# Tuning an antibody Fv against dodecin

A leucine on the helix of dodecin, a small flavin-binding protein from Halobacteria, sits where both chains of this antibody Fv meet the target. Acidic residues flank it, and hydrophobic strand residues lie alongside.

Target sequence: MGETIKVIELVGTSTDSWEDAAQNALNDADELLENLSGIEIESQTADIEDGQIERYKTTVHVAFALQDR

Starting Fv: VH: EVQLLESGGGLVQPGGSLRLSCAASGFTFSSYAMSWVRQAPGKGLEWVSAIKRSGDKTYYADSVKGRFTISRDNSKNTLYLQMNSLRAEDTAVYYCVKGDFGIIGFFSDNGNSWGRGTTVTVSS VL: QSVLTQPPSVSEAPGQRVTIACSGSSSNGGLELLSWYQQLPGKAPTLLIYYGDLRASGVSDRFSGSKSGTSASLAISGLQSEDEADYYCAALDISRKQAVFGGGTKVTVL

Predicted complex (target, then binder):
């Protein structure tokens, strides 16, 4: 398959988990792009307030193929 | 060949309303997202709104959100922009653009096309 | 809100190479899927470059795009008088689900 694969970087956020944060980023990309084929987790961080995790942040690289025409 | 023909522009007072139409031909209209882009006199391009191929999702620039509504009728190959609560800063040429969501002119085969534009003037 | 910044104008002699910078800022990881448009005087814009560096069908290989970090550029080699136009970069803010255009660059052939 000689298609061009492009990769974009997104940061997803969630109050529930790093996995949900990653899924939220993927959902944003899937809404706007076609032919998503994979993700790679680049980092997982969190906002902390008063000793508690307030928000999870997951940076992902999302791969997609350019549409064949 | 792709053709996009905008209509519905004109002179309107501030606070008024206009509905723009864009008649499409030369491609399978229902397979493509569509956008409106505007250009104020002597100014650059400003993306206004986009709609997905089925019409199930719509997107707006912050400057028009809540005042403008994009829609499409795939059975009539027509894109619309309902503009309410118009302001002087909405004065511009409005272009109908074939393409995917948010990215005007994304396809490599020259199938991405801009119409000739229709002029909206908001003035007392 | 995401912003794309371009120089207001560039100029160069015929046959030479000109580059147009496009730099973006975003609070959420940056702007993606950068494209370039040419607007000839009195005409609607046309697509030159999409996905950062891919030429649209029928566009001369004198036009090339590149991206490095938050910066992108359009290069025009072998500059010709018919290249005099306004050039716009555009990008997609995926998290905000909005597109943005740069302010445009007027190219003058001396």
């Amino acid at each position: 398959m000689g298609e061009t694969i492009k990769v974009i970087e997104l940061v997803g956020t969630s109050t529930d988990s790093w996995e949900d944060a990653a899924q939220n980023a993927l959902n944003d990309a899937d809404e706007l792009l076609e032919n998503l084929s994979g993700i790679e987790i680049e980092s997982q961080t969190a906002d902390i307030e008063d000793g508690q995790i307030e928000r999870y942040k997951t940076t992902v690289h999302v791969a997609f193929a350019l549409q064949d025409r | 060949e792709v053709q996009l023909l905008e209509s519905g522009g004109g002179l309107v007072q501030p606070g008024g309303s206009l509905r723009l139409s864009c008649a499409a031909s030369g491609f399978t209209f229902s397979s493509y997202a569509m956008s409106w882009v505007r250009q104020a006199p002597g100014k650059g391009l400003e993306w206004v709104s986009a709609i997905k191929r089925s019409g199930d999702k719509t997107y707006y620039a912050d400057s028009v959100k809540g005042r403008f509504t994009i829609s499409r009728d795939n059975s009539k190959n027509t894109l619309y922009l309902q503009m309410n609560s118009l302001r002087a800063e909405d004065t511009a040429v409005y272009y109908c653009v074939k393409g995917d969501f948010g990215i005007i002119g994304f396809f490599s085969d020259n199938g991405n096309s801009w119409g000739r534009g229709t002029t909206v003037t908001v003035s007392s | 809100q995401s912003v794309l910044t371009q120089p207001p104008s560039v100029s160069e002699a015929p046959g030479q190479r000109v580059t147009i910078a496009c730099s973006g800022s975003s609070s959420n990881g940056g702007l993606e899927l950068l494209s370039w448009y040419q607007q000839l005087p009195g005409k609607a814009p046309t697509l030159l470059i999409y996905y950062g560096d891919l030429r649209a069908s029928g566009v001369s290989d004198r036009f090339s795009g590149s991206k490095s970090g938050t910066s992108a550029s359009l290069a025009i080699s072998g500059l010709q008088s018919e290249d005099e136009a306004d050039y716009y970069c555009a990008a997609l803010d995926i998290s905000r689900k909005q597109a943005v255009f740069g302010g445009g660059t007027k190219v003058t052939v001396l």

That leucine is Leu32. Antibody residues are marked HC (heavy chain) or LC (light chain), and unmarked residues are dodecin's. Numbering is sequential along each chain. All structures and binding outcomes here are predictions from modeling, not measurements. Each variant is built on and compared with the current lead, initially the starting Fv.

## 1. HC Arg53→Lys, LC Glu32→Gly, LC Ser95→Asn

HC Arg53 forms a salt bridge with Glu34, LC Glu32 packs against Ile8, and LC Ser95 grazes Asp28. Under these mutations, predicted binding is worse, with no reliable pose. Glycine's lack of a side chain to cover Ile8 may contribute.

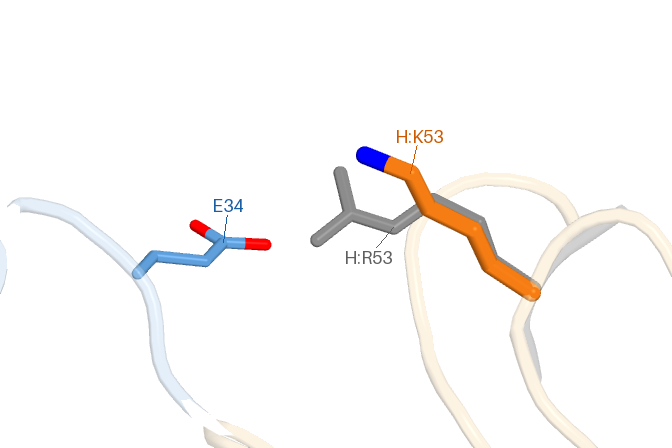
HC Arg53→Lys near Glu34, overlaid on the earlier pose, with the old side chain gray, the new one orange and the target blue. The close-ups each come from a single predicted structure, whose polar contacts are dashed; the description keeps to bonds found in a majority of the models.

## 2. HC Phe107→Gly, LC Ile94→Asp

HC Phe107 rests on Arg69, while LC Ile94, in CDR-L3, contacts Leu10, Asp28 and Leu32. The pair makes the Fv bind far worse in the model, which cannot place it confidently. A carboxylate among leucines and beside Asp28 is the likelier problem.

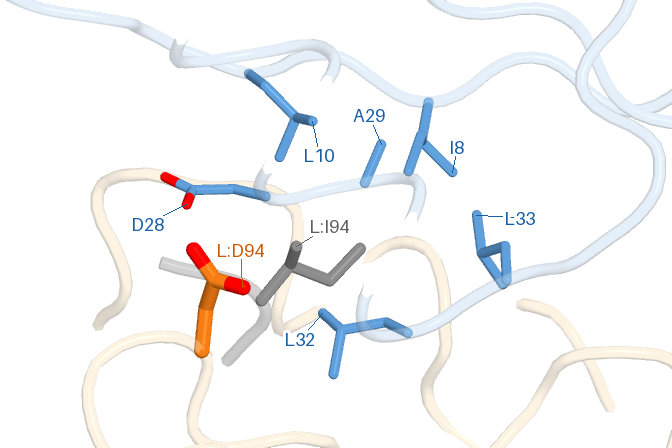
LC Ile94→Asp with Leu10, Asp28 and Leu32.

## 3. LC Asn28→Met, LC Tyr51→Lys, LC Ser95→Asn

LC Tyr51, in CDR-L2, lies against Lys6, Phe64 and Leu66. LC Asn28 only brushes Val11, as LC Ser95 does Asp28. In this Fv, the mutations reduce predicted binding and leave the pose uncertain. Replacing an aromatic ring with a positive charge next to Lys6 plausibly hurts.

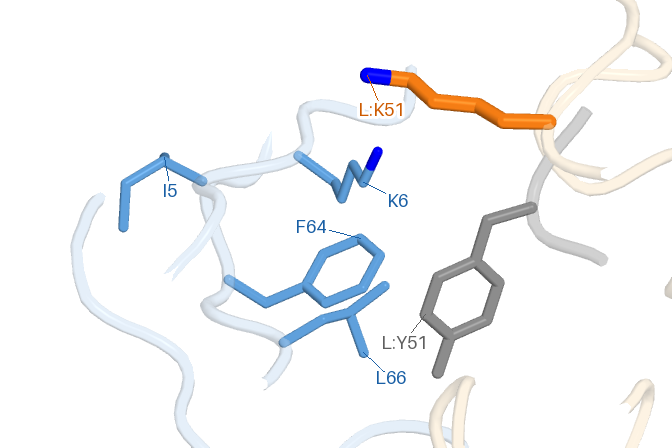
LC Tyr51→Lys with Lys6, Phe64 and Leu66.

## 4. HC Tyr32→Trp, LC Leu54→Trp, LC Leu92→Val

LC Leu54 packs against Lys6, LC Leu92 skims Leu32, and HC Tyr32 has no stable contact. The computed verdict is a severely impaired binder. No dependable pose emerges, so crowding by the tryptophans is only a guess.

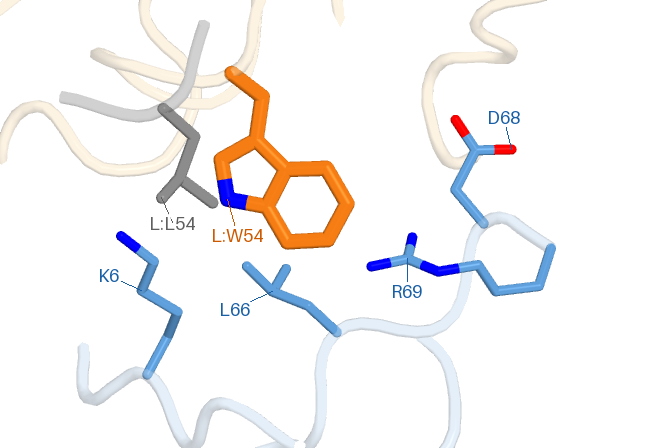
LC Leu54→Trp near Lys6 and Leu66.

## 5. HC Phe101→Glu

HC Phe101, in CDR-H3, makes only glancing contact with Leu32. The mutation is expected to raise affinity, and this variant becomes the current lead.

The glutamate sits near the like-charged Glu34, which does not explain a gain. However, HC Ile103 now packs against Leu33 and HC Ile104 against Leu32, so removing the ring may let the loop settle onto these leucines.

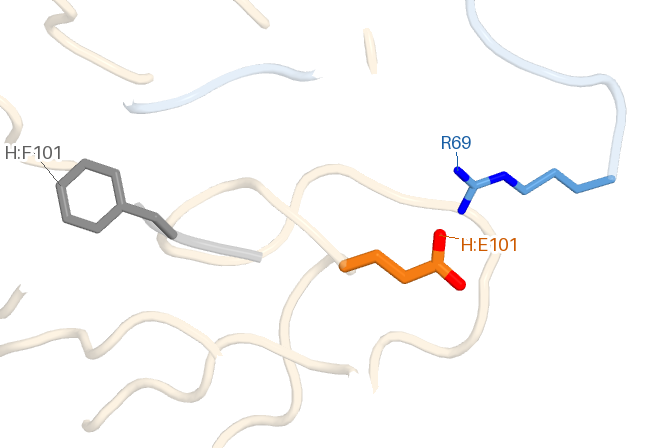
HC Phe101→Glu near Arg69, with the old binder overlaid on the new pose.

## 6. HC Gly102→Ala, LC Ile94→Asn

HC Gly102 lightly touches the stretch from Glu31 to Glu34, and LC Ile94 covers Leu10, Asp28 and Leu32. With both replaced, modeled binding is far worse and the pose unresolved. Asparagine is neutral, so this patch may disfavor polar groups generally, though the alanine could contribute.

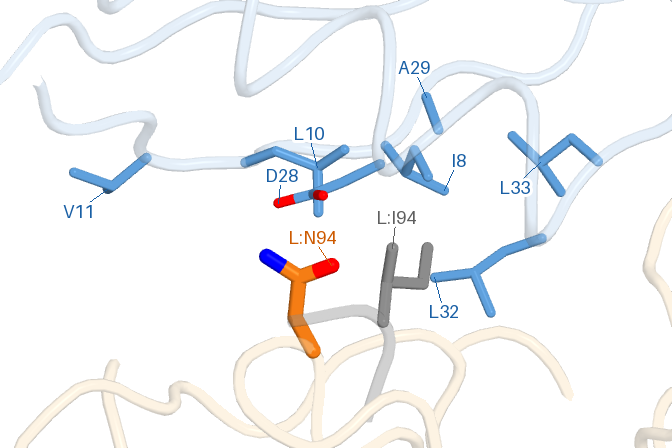
LC Ile94→Asn with Leu10, Asp28 and Leu32.

## 7. LC Glu32→His, LC Leu33→Tyr

In CDR-L1, LC Glu32 contacts Ile8 and hydrogen-bonds to the Glu9 backbone, while LC Leu33 nestles against Ile8, Leu33 and Phe64. These mutations make predicted binding much weaker, without a credible pose. Tyrosine may be too large for the leucine's niche, and histidine may not preserve the backbone bond.

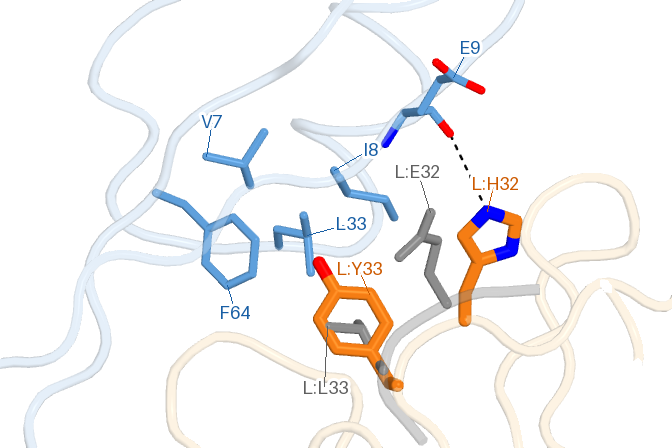
LC Leu33→Tyr and LC Glu32→His with Ile8, Glu9, Leu33 and Phe64.

## 8. HC Asp100→Glu, LC Asp53→Gly, LC Leu92→Met

HC Asp100 pairs with Arg69, LC Asp53 pairs with Lys6, and LC Leu92 packs against Leu32. Together, the mutations reduce computed binding. Methionine keeps the Leu32 contact, but both salt bridges disappear, which probably accounts for the drop.

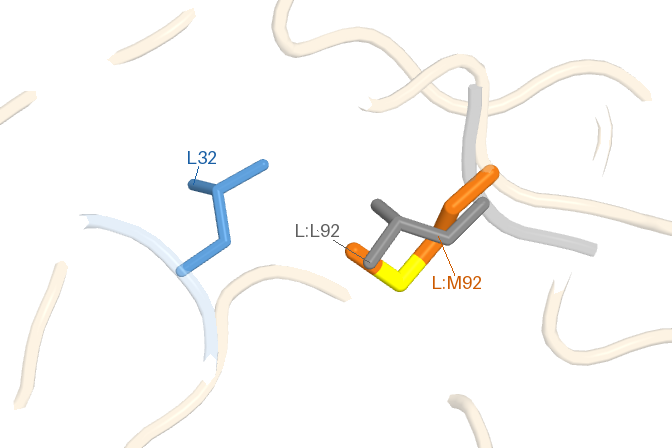
LC Leu92→Met beside Leu32.

## 9. HC Asp109→Thr

HC Asp109 just reaches Arg69. The predicted verdict is a roughly equivalent binder, so the current lead stays. Threonine makes no lasting contact, suggesting that this marginal interaction matters little.

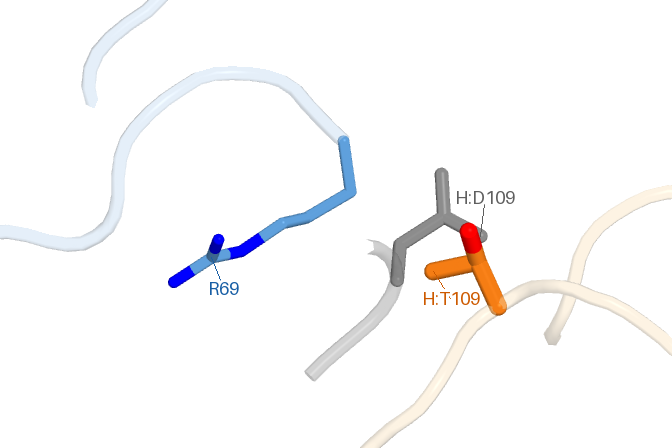
HC Asp109→Thr near Arg69.

## 10. HC Lys57→Arg, HC Tyr59→Arg, LC Ser95→Thr

HC Tyr59, in CDR-H2, hydrogen-bonds to Glu31 and packs against Glu31 and Leu32. HC Lys57 grazes Glu31, and LC Ser95 grazes Asp28. The set is expected to lower affinity sharply, and no convincing pose is found. Arginines look attractive beside an acidic helix, but charge may not substitute for the tyrosine's fit.

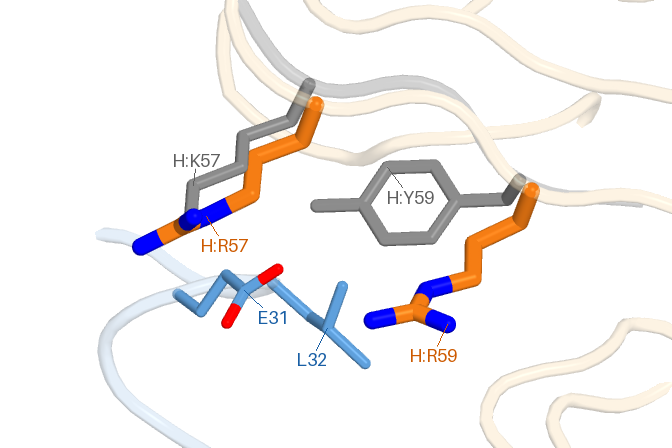
HC Tyr59→Arg and HC Lys57→Arg near Glu31 and Leu32, overlaid on the earlier pose.

## 11. HC Arg53→Lys, LC Gly30→Asn

HC Arg53 bridges to Glu34, while LC Gly30 has no consistent contact. Under this pair, predicted binding is better, and both mutations enter the current lead.

The lysine gives up the bridge, but LC Asn30 packs against Ile8 and hydrogen-bonds to the Glu9 backbone. LC Glu32 trades its own Glu9 bond for a salt bridge with Lys6, LC Ile94 reaches Leu33, and HC Asp109 meets Arg69. A closer hold on the strand may outweigh the lost bridge.

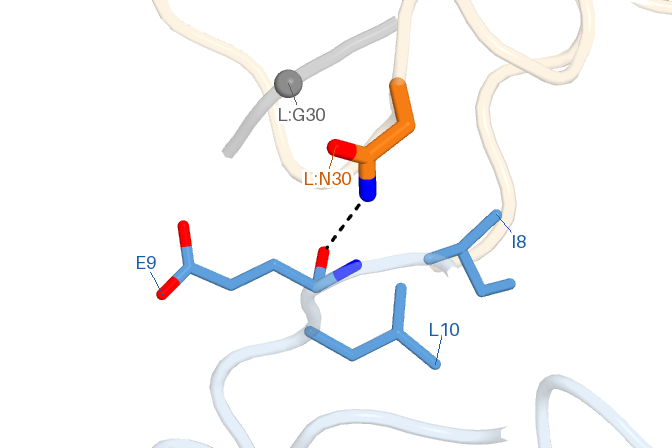
LC Gly30→Asn with Ile8, Glu9 and Leu10, with the old binder overlaid on the new pose.

## 12. LC Leu33→Gly

LC Leu33 sits against dodecin's Ile8, Leu33 and Phe64. This mutation alone makes the Fv bind far worse in the model, with no trustworthy pose. Glycine presumably leaves a hydrophobic gap and loosens the loop.

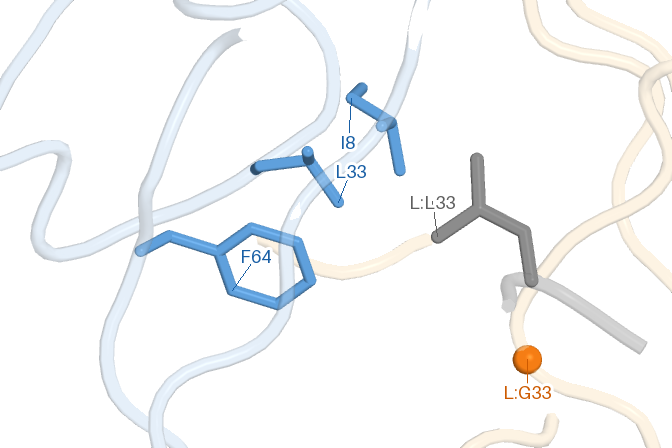
LC Leu33→Gly with Ile8, Leu33 and Phe64.

## 13. HC Ser54→Gly, HC Phe107→Gln, LC Ile94→Phe

Neither HC residue has a steady contact in the current lead, while LC Ile94 touches Leu10, Asp28, Leu32 and Leu33. The combination reduces predicted binding.

Phenylalanine adds Ile8 and Ala29, the new HC residues stay clear of the target, and LC Glu32 loses its Lys6 bridge. These contacts do not clearly explain the decline, and the HC mutations might act through loop shape.

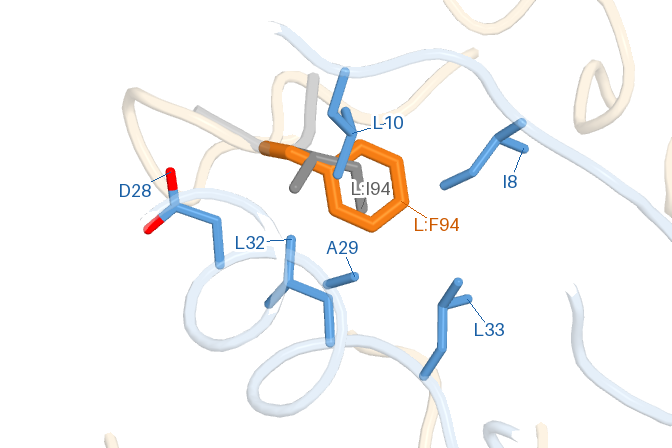
LC Ile94→Phe with Ile8, Leu10, Ala29 and Leu32.

## 14. HC Gly102→Ser, HC Ser108→Asn, LC Ile94→Phe

HC Gly102 skims Leu32, HC Ser108 has no stable contact, and LC Ile94 again covers Leu10, Asp28, Leu32 and Leu33. The computed verdict is a greatly improved binder, and all three mutations join the current lead.

LC Phe94 again adds Ile8 and Ala29. HC Ser102 brushes Leu32 through Glu34, and HC Asn108 stays clear. LC Asn30 moves from Ile8 to Leu10 and bonds to the Val11 backbone, while LC Glu32 regains the Glu9 backbone. HC Tyr59 leaves Leu32, and HC Glu101 is no longer close to Glu34. Since variant 13 has the same phenylalanine contacts, the gain seems to depend on the combination.

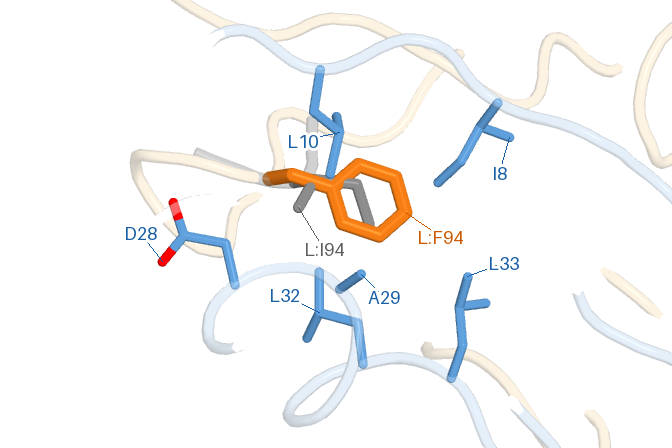
LC Ile94→Phe with Ile8, Leu10, Ala29 and Leu32.

## 15. HC Tyr59→Ser

HC Tyr59 both packs against and hydrogen-bonds to Glu31. The mutation is expected to lower affinity greatly.

Serine only grazes Leu32, and the pose shifts. HC Lys52 leaves the Glu31 backbone for Asp30 and the Leu33 backbone, HC Ile104 loses Leu32, and LC Asp53 loses Lys6. The tyrosine's reach apparently helps position the whole Fv.

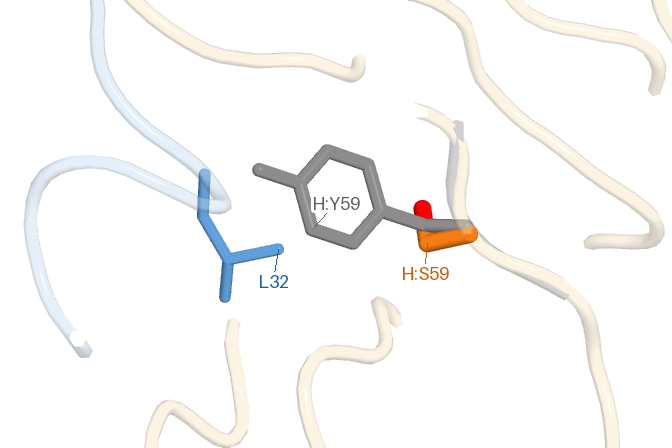
HC Tyr59→Ser near Leu32, with the old binder overlaid on the new pose.

## 16. HC Ile103→Val, HC Ile104→Leu, LC Glu32→Pro

HC Ile103 and HC Ile104 cover Leu33 and Leu32 respectively, and LC Glu32 holds Ile8 and the Glu9 backbone. Under these mutations, modeled binding is far worse.

The new leucine keeps Leu32, but valine hardly reaches the target and proline loses contact. LC Asn30 loses its Val11 bond and LC Leu33 loses Ile8, despite a new bond from HC Glu101 to Gln67. Proline may distort CDR-L1, compounding the thinner HC packing.

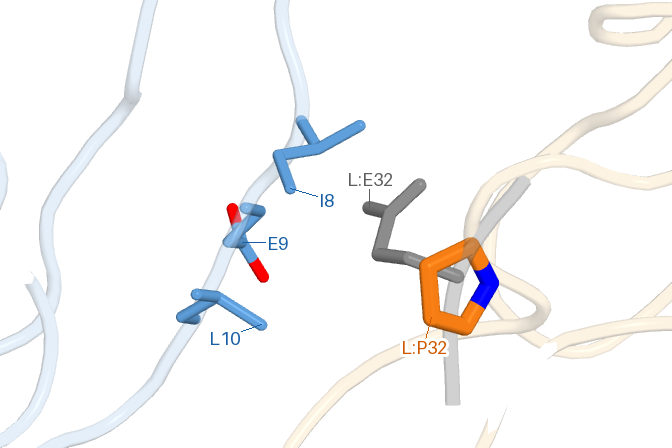
LC Glu32→Pro with Ile8, Glu9 and Leu10.

## 17. HC Lys53→Tyr, HC Tyr59→Trp, LC Leu54→Phe

HC Lys53 brushes Glu34, HC Tyr59 holds Glu31, and LC Leu54 lies against Lys6. The substitutions make predicted binding much weaker.

HC Tyr53 still only brushes Glu34. Tryptophan keeps a Glu31 hydrogen bond but packs against Leu32, and phenylalanine turns to Thr4 and Leu66. HC Ile104 gains a backbone bond with Leu32, while HC Lys52 loses its bond to Glu31. The larger rings may displace better contacts.

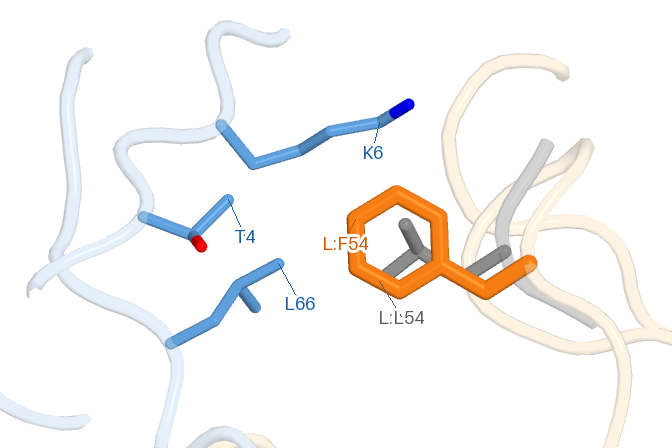
LC Leu54→Phe with Thr4, Lys6 and Leu66.

## 18. HC Ser54→Gly, LC Leu54→Lys, LC Phe94→Ile

HC Ser54 has no steady contact, LC Leu54 packs against Lys6, and LC Phe94 spans strand and helix. These mutations greatly reduce computed binding.

Isoleucine gives up Ile8 and Ala29, although HC Tyr59 and LC Leu92 pick up Leu32. Glycine stays clear. The lysine pairs with Asp68, while LC Asp53 loses Lys6. Reduced packing and a positive charge near Lys6 could both contribute.

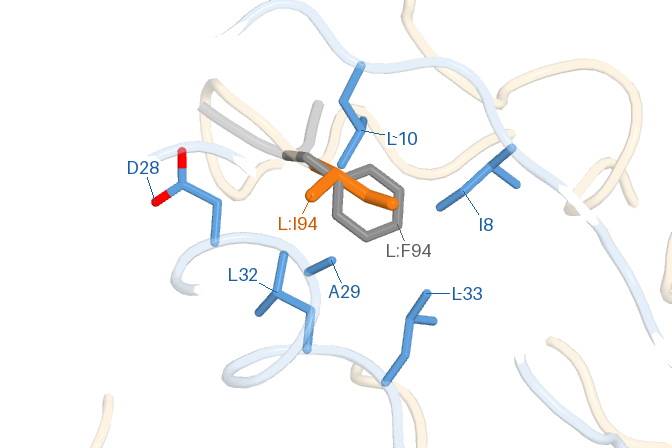
LC Phe94→Ile with Ile8, Leu10, Ala29 and Leu32.

## The resulting design

Variant 14 is the best overall, with a confidently modeled interface and far better predicted binding than the start. It carries HC Arg53→Lys, HC Phe101→Glu, HC Gly102→Ser, HC Ser108→Asn, LC Gly30→Asn and LC Ile94→Phe.

Final Fv: VH: EVQLLESGGGLVQPGGSLRLSCAASGFTFSSYAMSWVRQAPGKGLEWVSAIKKSGDKTYYADSVKGRFTISRDNSKNTLYLQMNSLRAEDTAVYYCVKGDESIIGFFNDNGNSWGRGTTVTVSS VL: QSVLTQPPSVSEAPGQRVTIACSGSSSNGNLELLSWYQQLPGKAPTLLIYYGDLRASGVSDRFSGSKSGTSASLAISGLQSEDEADYYCAALDFSRKQAVFGGGTKVTVL

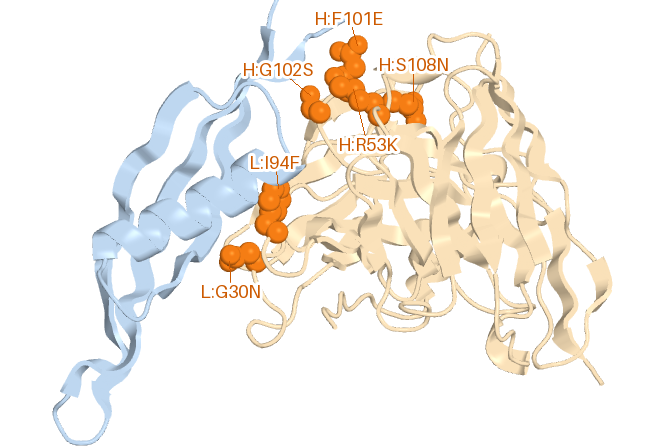
The final complex, with dodecin pale blue, the Fv pale orange and side chains that differ from the start as orange spheres.

## What dodecin wants from a binder

The predictions favor hydrophobic coverage between helix and strands: phenylalanine at LC 94, given suitable accompanying mutations, leucine at LC 33, and isoleucines at HC 103 and HC 104 over Leu33 and Leu32.

Around that core, they favor well-placed polar groups. HC Tyr59, HC Lys52 and HC Lys57 hold Glu31, LC Lys97 pairs with Asp28, and LC Asn30 and LC Glu32 bond to the strand backbone. LC Tyr51, LC Asp53 and LC Leu54 surround Lys6 with a ring, an acid and an aliphatic chain.

The clearest things to avoid, each tested alone, are glycine at LC 33, serine at HC 59 and phenylalanine in place of glutamate at HC 101. On evidence from combined mutations only, the predictions also disfavor polar residues at LC 94, lysines near Lys6, bulky rings at LC 33 or LC 54, and replacing LC Glu32.